# Reading a minibinder's interface with a Bacillus group-specific protein

The target, a Bacillus group-specific protein or one domain of it: MAVYFVSYKLFKTPNYYNALHETLQSYEAWMYHQDTTLLLYTKESSKEIYNKLKPCIDDEDSLLIFRVRNDKEGWLAPESWEWINSAFDTKL

The starting design, an 85-residue minibinder: QNWHFNFDKIFEGMSAKDVEQFLRKEGLSIFFLRNLMKDAEVLSDDQLKAVFRVALEEKNGRRAVEERIEETGDERLKRALEAVQ

Modelled complex:
Amino acid sequence: MAVYFVSYKLFKTPNYYNALHETLQSYEAWMYHQDTTLLLYTKESSKEIYNKLKPCIDDEDSLLIFRVRNDKEGWLAPESWEWINSAFDTKL
Amino acid sequence: QNWHFNFDKIFEGMSAKDVEQFLRKEGLSIFFLRNLMKDAEVLSDDQLKAVFRVALEEKNGRRAVEERIEETGDERLKRALEAVQ
């Protein structure tokens, strides 16, 4: 299982992107973060994620996918940090 | 904003043995285990016992199960733990 940071910029109205959001919500776990980003938790690779998401957007849209490790810093509300940090509690 | 899990789809149609094999292959994390216990009603009793068999192989897995039971008083989780130890 790996954690991915996904960022997108979508130029059409929200209802045009139902397939995008249905696909994002089909992964093992997911958490939207702000308006244009989310975290995914999945066994899939970034290439496999891209191949499933790319058909759901237009050519002028943008899509970025990074696999992330527990090396992060930022300025967020405490509860946002709690949710993000929990994804890296891997060792039994 | 919180994490959402597709546990019902992940475990659909799995036997207890299938659950154990899946969790050993993919690796059971504390993150996965804690969230699964919050949504444990999606699991059959046999599936829940299988999850706990894998979790109890490590001290941090046992601790997470025991903490959830203590925090919630969940009798179903308690019975599942008793059945596998």

The target's site includes a strand running from Ala29 to Tyr32, nearby Glu28 and Tyr41, a helix carrying Trp83, and a tail from Asp89 to Leu92. The binder lays a short strand alongside the target's and sets its third helix near the tail. All structures and outcomes here are model predictions, untested by experiment.

Each round mutates the binder and compares the variant with the current lead, initially the starting design.

## Helix 3 and the target's tail

Round 1 puts valine in place of Ile30, which touches target Asp89 and Leu92, and leucine in place of Met37, which has no steady contact. Is the variant predicted to bind better or worse than the current lead?

Result: Neither; about the same, so the lead stands. Val30 keeps the packing and the backbone hydrogen bond to target Asp89, suggesting that a smaller branched side chain suffices.

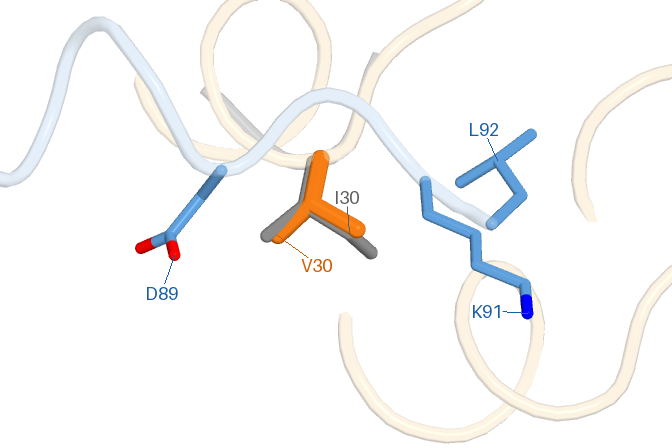
Valine in place of Ile30 near target Asp89, Lys91 and Leu92, with the old side chain gray, the new one orange and target residues blue. These views use one predicted model apiece and draw its polar contacts as dashes; the discussion ignores those that don't recur across predictions.

Round 2 puts tyrosine in place of Phe31, which rests on target Tyr41, Ser86, Ala87 and Asp89, and serine in place of Gly61, which grazes target Leu92. Is predicted binding more or less avid?

Result: About equally avid. The binder shifts, and Tyr31 settles on target Glu82 and Trp83. An aromatic ring apparently has more than one place to sit here.

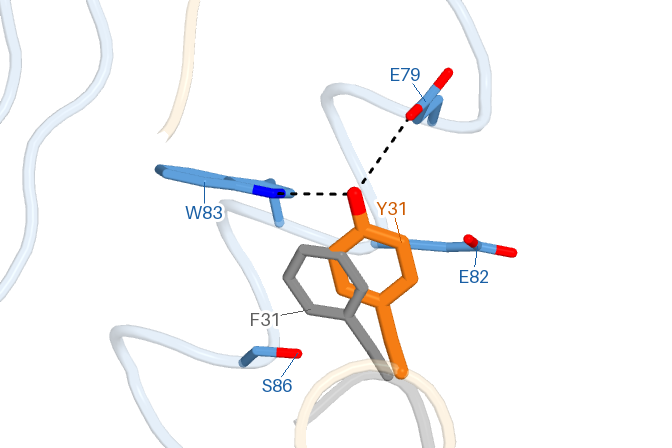
Tyrosine in place of Phe31 near target Glu82 and Trp83, with the old binder overlaid on the new pose.

Round 3 puts aspartate in place of Ser29, a loop residue that hydrogen-bonds to target Tyr41 and touches Thr90. Does this likely improve, impair or maintain binding?

Result: It likely impairs binding severely, and no reliable pose emerges. A larger, negative group may fit poorly in a snug spot near target Asp89.

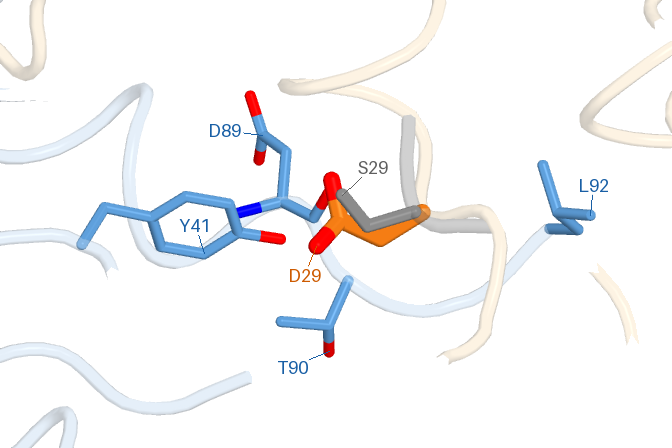
Aspartate in place of Ser29, overlaid on the earlier pose near target Tyr41, Asp89 and Thr90.

Round 4 puts asparagine in place of the same Ser29, and tyrosine in place of Leu28, which lies against target Leu92. Should binding be better or worse?

Result: Worse, by prediction. Tyr28 still touches target Leu92, and Asn29 hydrogen-bonds to target Tyr41 and the Ala87 backbone, but binder Phe5 leaves Tyr41. Both replacements for Ser29 are larger, hinting at limited room, though Tyr28 could be responsible here.

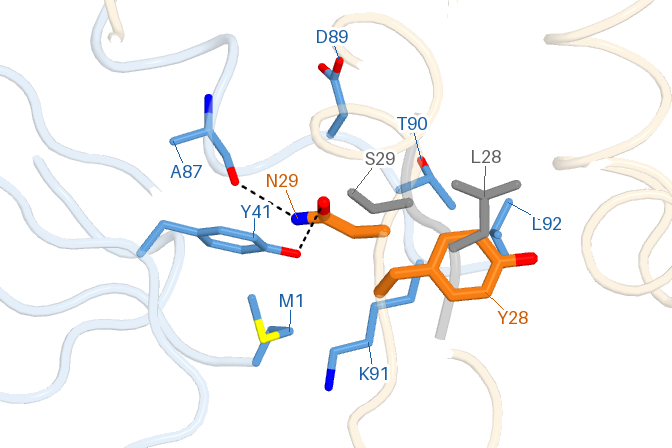
Asparagine in place of Ser29 and tyrosine in place of Leu28, near target Tyr41, Ala87 and Leu92.

## Around the paired strands

Round 5 puts lysine in place of Asn6, which hydrogen-bonds to the backbone of target Gln25, Tyr27 and Glu28. Is the variant expected to bind more or less avidly?

Result: Far less avidly, with no dependable pose. Asparagine's short amide suits bonding to an exposed backbone, and a long, flexible lysine probably cannot reproduce that geometry.

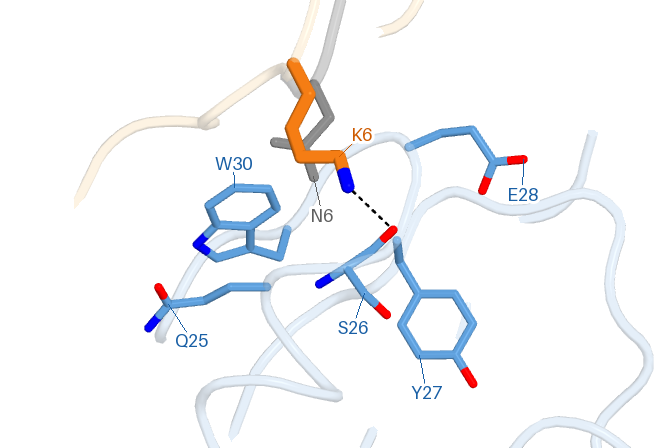
Lysine in place of Asn6 near target Gln25, Tyr27 and Glu28.

Round 6 puts glutamine in place of Asn2, which touches target Trp83, and arginine in place of Asn60, which touches target Leu92. Will predicted binding improve, decline or hold?

Result: It likely holds. Both contacts survive, and Arg60 adds a salt bridge to target Asp89. Exposed charge pairs often contribute little because water competes for them, which may apply here.

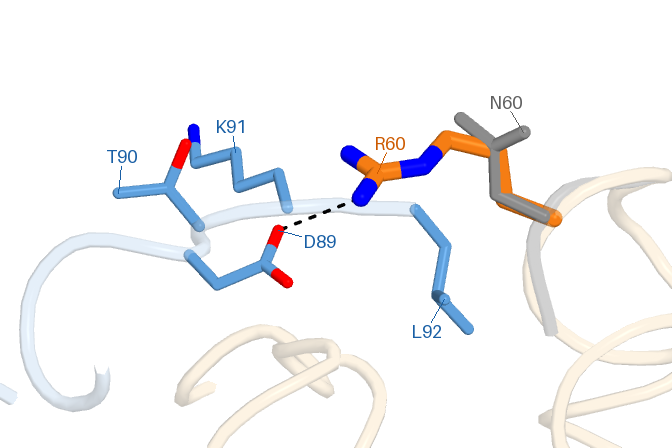
Arginine in place of Asn60 beside target Asp89 and Leu92.

Round 7 puts glycine in place of Trp3, a strand residue nestled among target residues including Met31, Leu39, Tyr41 and Trp83. Is the modelled binding better or worse?

Result: Neither; about the same. Gly3 makes only glancing contact, but the binder shifts: its Asn2 pairs with the target Tyr32 backbone, and its Phe5 reaches target Trp83. These contacts may offset the lost ring.

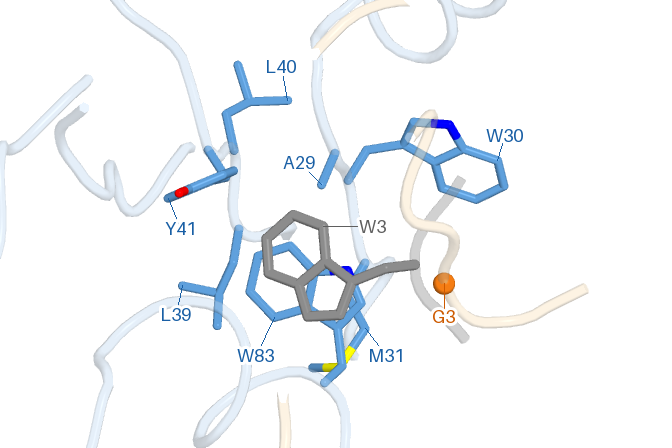
Glycine in place of Trp3 among target Met31, Leu39, Tyr41 and Trp83.

Round 8 puts isoleucine in place of that same Trp3. Is predicted binding more or less avid than the current lead's?

Result: Less avid. The pose shifts again, Ile3 touches target Met31, Glu79 and Trp83, and binder Asn6 loses its bond to target Tyr27. Since glycine is tolerated, lost bulk is not a sufficient explanation; the branched side chain may seat the strand awkwardly.

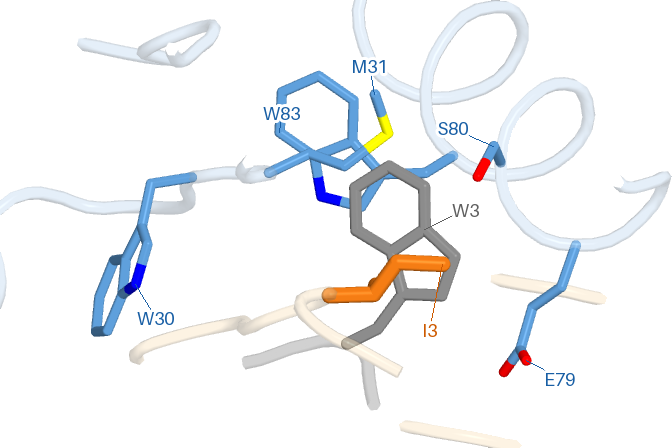
Isoleucine in place of Trp3 near target Met31, Glu79 and Trp83, with the old binder overlaid on the new pose.

Round 9 puts asparagine in place of Ile10, a first-helix residue resting on target Glu28. Estimate whether this improves, impairs or maintains binding.

Result: It likely impairs binding greatly, leaving no trustworthy pose. So modest a contact hardly explains this. Isoleucine may also brace the binder's own fold, a job ill-suited to polar asparagine.

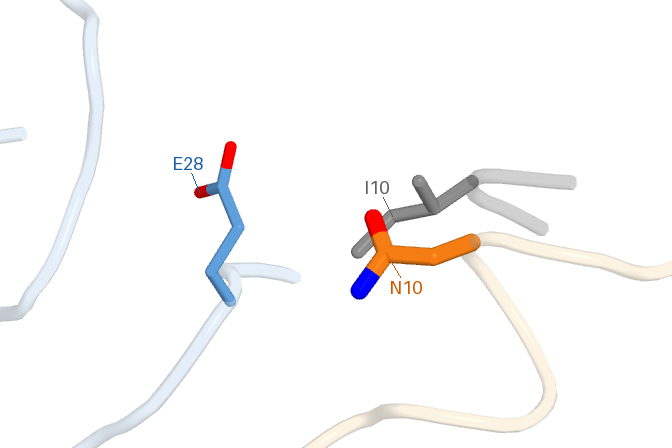
Asparagine in place of Ile10 beside target Glu28.

## The helical face and the strand's tip

Round 10 puts glutamate in place of Phe31 and tyrosine in place of Phe32, both of which lean on target Tyr41. Would predicted binding be better or worse?

Result: Worse, and the pose is uncertain. Trading a ring for a negative charge near target Asp89 is a plausible cause, although Tyr32 in the binder may contribute.

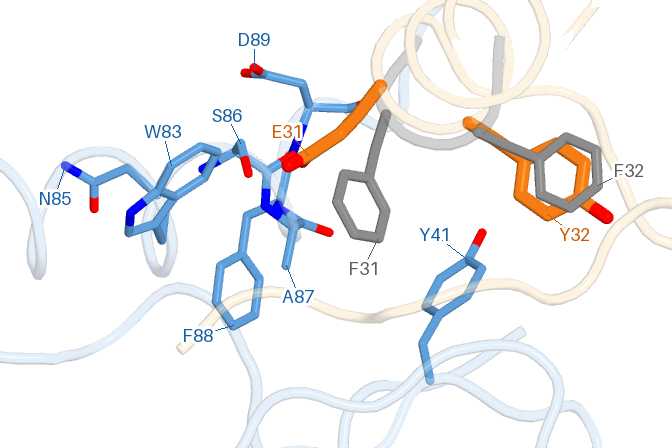
Glutamate in place of Phe31 and tyrosine in place of Phe32, overlaid on the earlier pose near target Tyr41 and Asp89.

Round 11 puts asparagine in place of Gln1, which contacts target Tyr32 and Trp83, and isoleucine in place of Phe32, the neighbor of target Tyr41. Should the variant bind more or less avidly?

Result: Equally avidly, by prediction. Asn1 only brushes the target, while Ile32 still meets target Tyr41. Binder position 32 apparently can manage with a nonaromatic hydrophobic group.

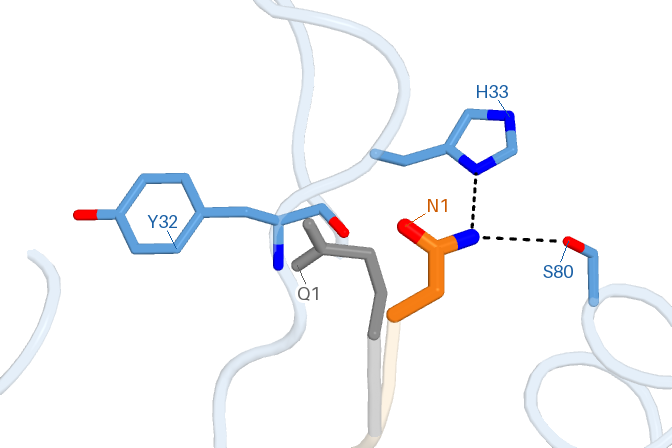
Asparagine in place of Gln1 near target Tyr32, His33 and Ser80.

Round 12 puts phenylalanine in place of Glu26, which touches target Lys43, and aspartate in place of Glu58, which touches target Leu92. Is binding likely improved, impaired or maintained?

Result: Likely impaired, with no convincing pose. Phe26 removes a negative charge beside a lysine, and the shorter Asp58 may fall short of the tail. Either could matter.

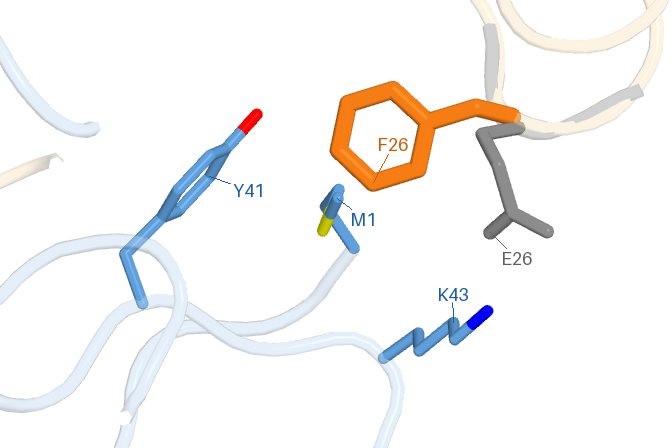
Phenylalanine in place of Glu26, overlaid on the earlier pose near target Met1, Tyr41 and Lys43.

Round 13 puts leucine in place of Ile30, beside target Asp89 and Leu92, and histidine in place of Glu58, also beside Leu92. Is binding predicted to be better or worse?

Result: Better, and both mutations enter the current lead. Leu30 keeps the old contacts and adds target Lys91, while His58 stays on target Leu92. A closer fit or less negative charge near the tail could help, but the credit cannot be divided.

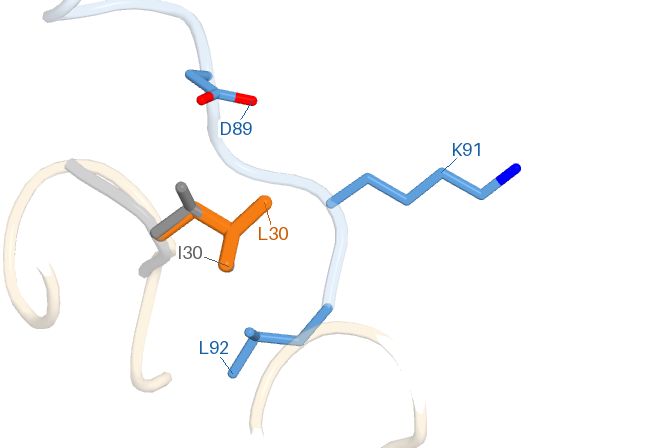
Leucine in place of Ile30 near target Asp89, Lys91 and Leu92.

Round 14 puts glutamate in place of Lys9 and tyrosine in place of Phe22, which only skim target Ser26 and Met1, respectively. Is more or less avid binding expected?

Result: About equally avid, so neither is kept. Glu9 makes no steady contact and Tyr22 still skims target Met1. Both positions seem peripheral in this pose.

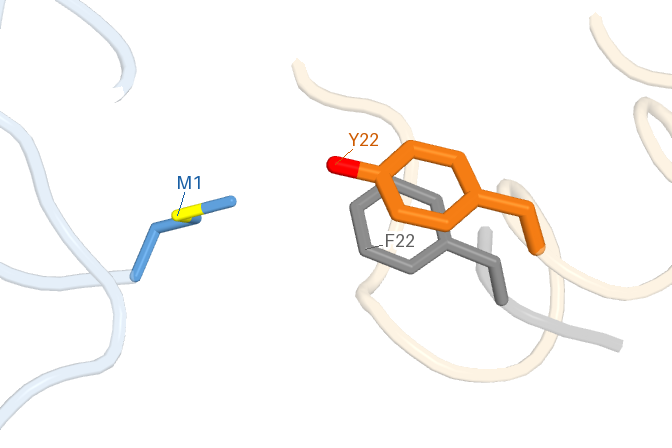
Tyrosine in place of Phe22 near target Met1.

Round 15 puts leucine in place of Phe31, which in the current lead rests on target Tyr41, Ser86 and Ala87 and bonds to the Asp89 backbone. What is the likely effect on binding?

Result: It likely impairs binding severely. Leu31 touches target Trp83 and Ser86 but loses the other contacts. With tyrosine tolerated earlier, this suggests that the site wants a broad aromatic ring and that hydrophobicity alone is insufficient.

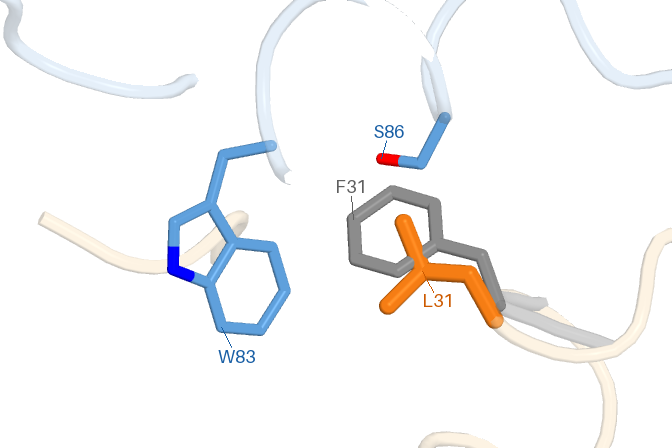
Leucine in place of Phe31 near target Trp83 and Ser86, with the old binder overlaid on the new pose.

## The edges of the interface

Round 16 puts isoleucine in place of Asn2, which touches target Trp83, and histidine in place of Arg68, a fifth-helix residue without steady target contact. Would modelled binding be better or worse?

Result: Better, and the variant becomes the current lead. The pose shifts so that Ile2 pairs with the target Tyr32 backbone. Binder Trp3 leaves target Ala29, Trp30 and Leu39 for Glu79, and binder Phe5 reaches target Trp83. The longer strand pairing may help; His68 makes no steady contact.

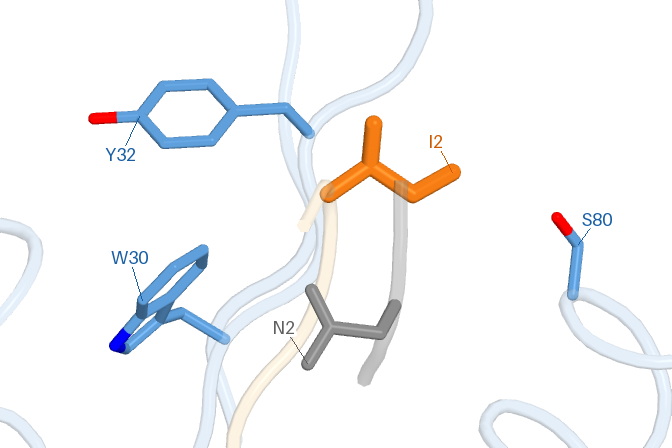
Isoleucine in place of Asn2 near target Trp30, Tyr32 and Ser80, with the old binder overlaid on the new pose.

Round 17 puts asparagine in place of Ile2, whose backbone pairs with target Tyr32. Is the variant predicted to bind more or less avidly?

Result: More avidly, and it takes the lead. Asn2 keeps the pairing and adds a side-chain hydrogen bond to the target Tyr32 backbone, which isoleucine cannot make. Only His68 now separates this design from the round 13 lead, so the net gain traces to it, though direct contacts do not explain why.

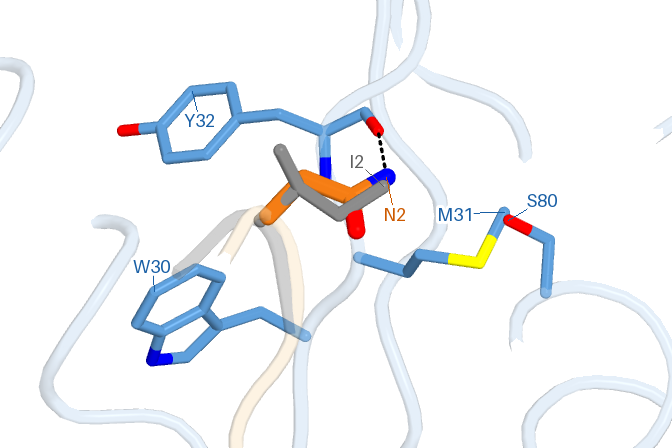
Asparagine in place of Ile2 beside target Met31 and Tyr32.

Round 18 puts histidine in place of Lys25, which grazes target Asp89, and leucine in place of Glu26, which now touches target Met1 and lies near the like charge of Asp89. Estimate whether binding improves, declines or holds.

Result: It likely declines sharply, so the lead stands. Leu26 still touches target Met1 and His25 has no steady contact, but the pose shifts and binder Asn2 loses its bonds to target Tyr32. That loss may outweigh any relief of repulsion, and neither mutation can be singled out.

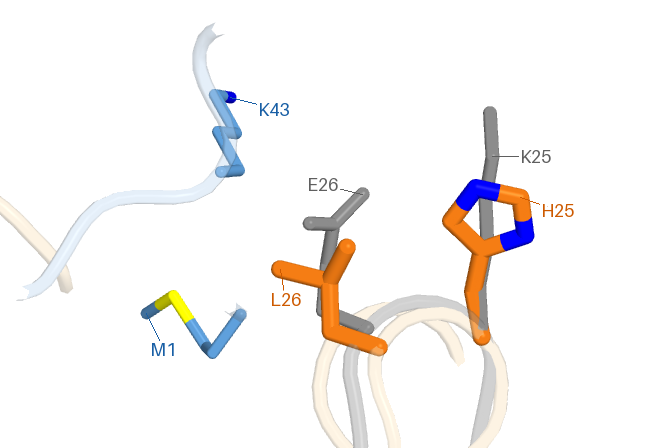
Leucine in place of Glu26 and histidine in place of Lys25 near target Met1 and Lys43, with the old binder overlaid on the new pose.

## What the target wants

The best design comes from round 17 and carries leucine in place of Ile30, histidine in place of Glu58 and histidine in place of Arg68. It is predicted to bind far better than the start, with a confidently modelled interface.

Its sequence: QNWHFNFDKIFEGMSAKDVEQFLRKEGLSLFFLRNLMKDAEVLSDDQLKAVFRVALEHKNGRRAVEEHIEETGDERLKRALEAVQ

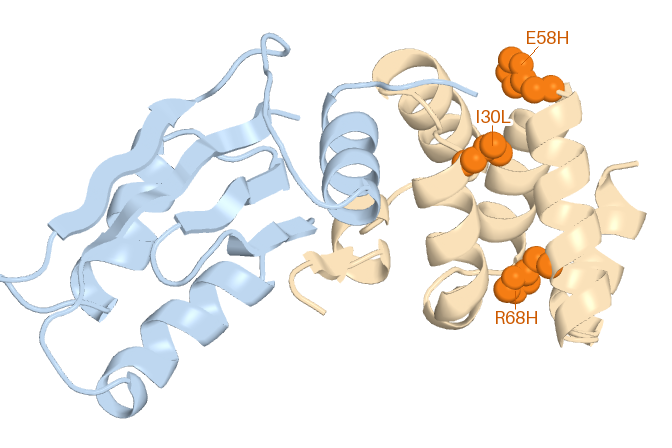
The final complex, with the target pale blue, the binder pale orange and side chains that differ from the start as orange spheres.

The predictions favor a binder strand whose Asn2, His4 and Asn6 pair with target Tyr32, Trp30 and Glu28, with short amides at positions 2 and 6 bonding to the target backbone. Binder Trp3, Phe5 and Phe31 gather around target Trp83. Position 31 appears to need an aromatic ring, whereas position 3 tolerates glycine but fares worse with isoleucine.

They also favor hydrophobic Ile10, a small Ser29 bonding to target Ser86, and Leu28, Leu30 and His58 against target Leu92, with His68 helping indirectly. They argue against lysine at binder position 6, asparagine at 10, aspartate at 29 and leucine at 31. More tentatively, since those mutations come only in pairs, they discourage glutamate at 31 and hydrophobic replacements for Glu26.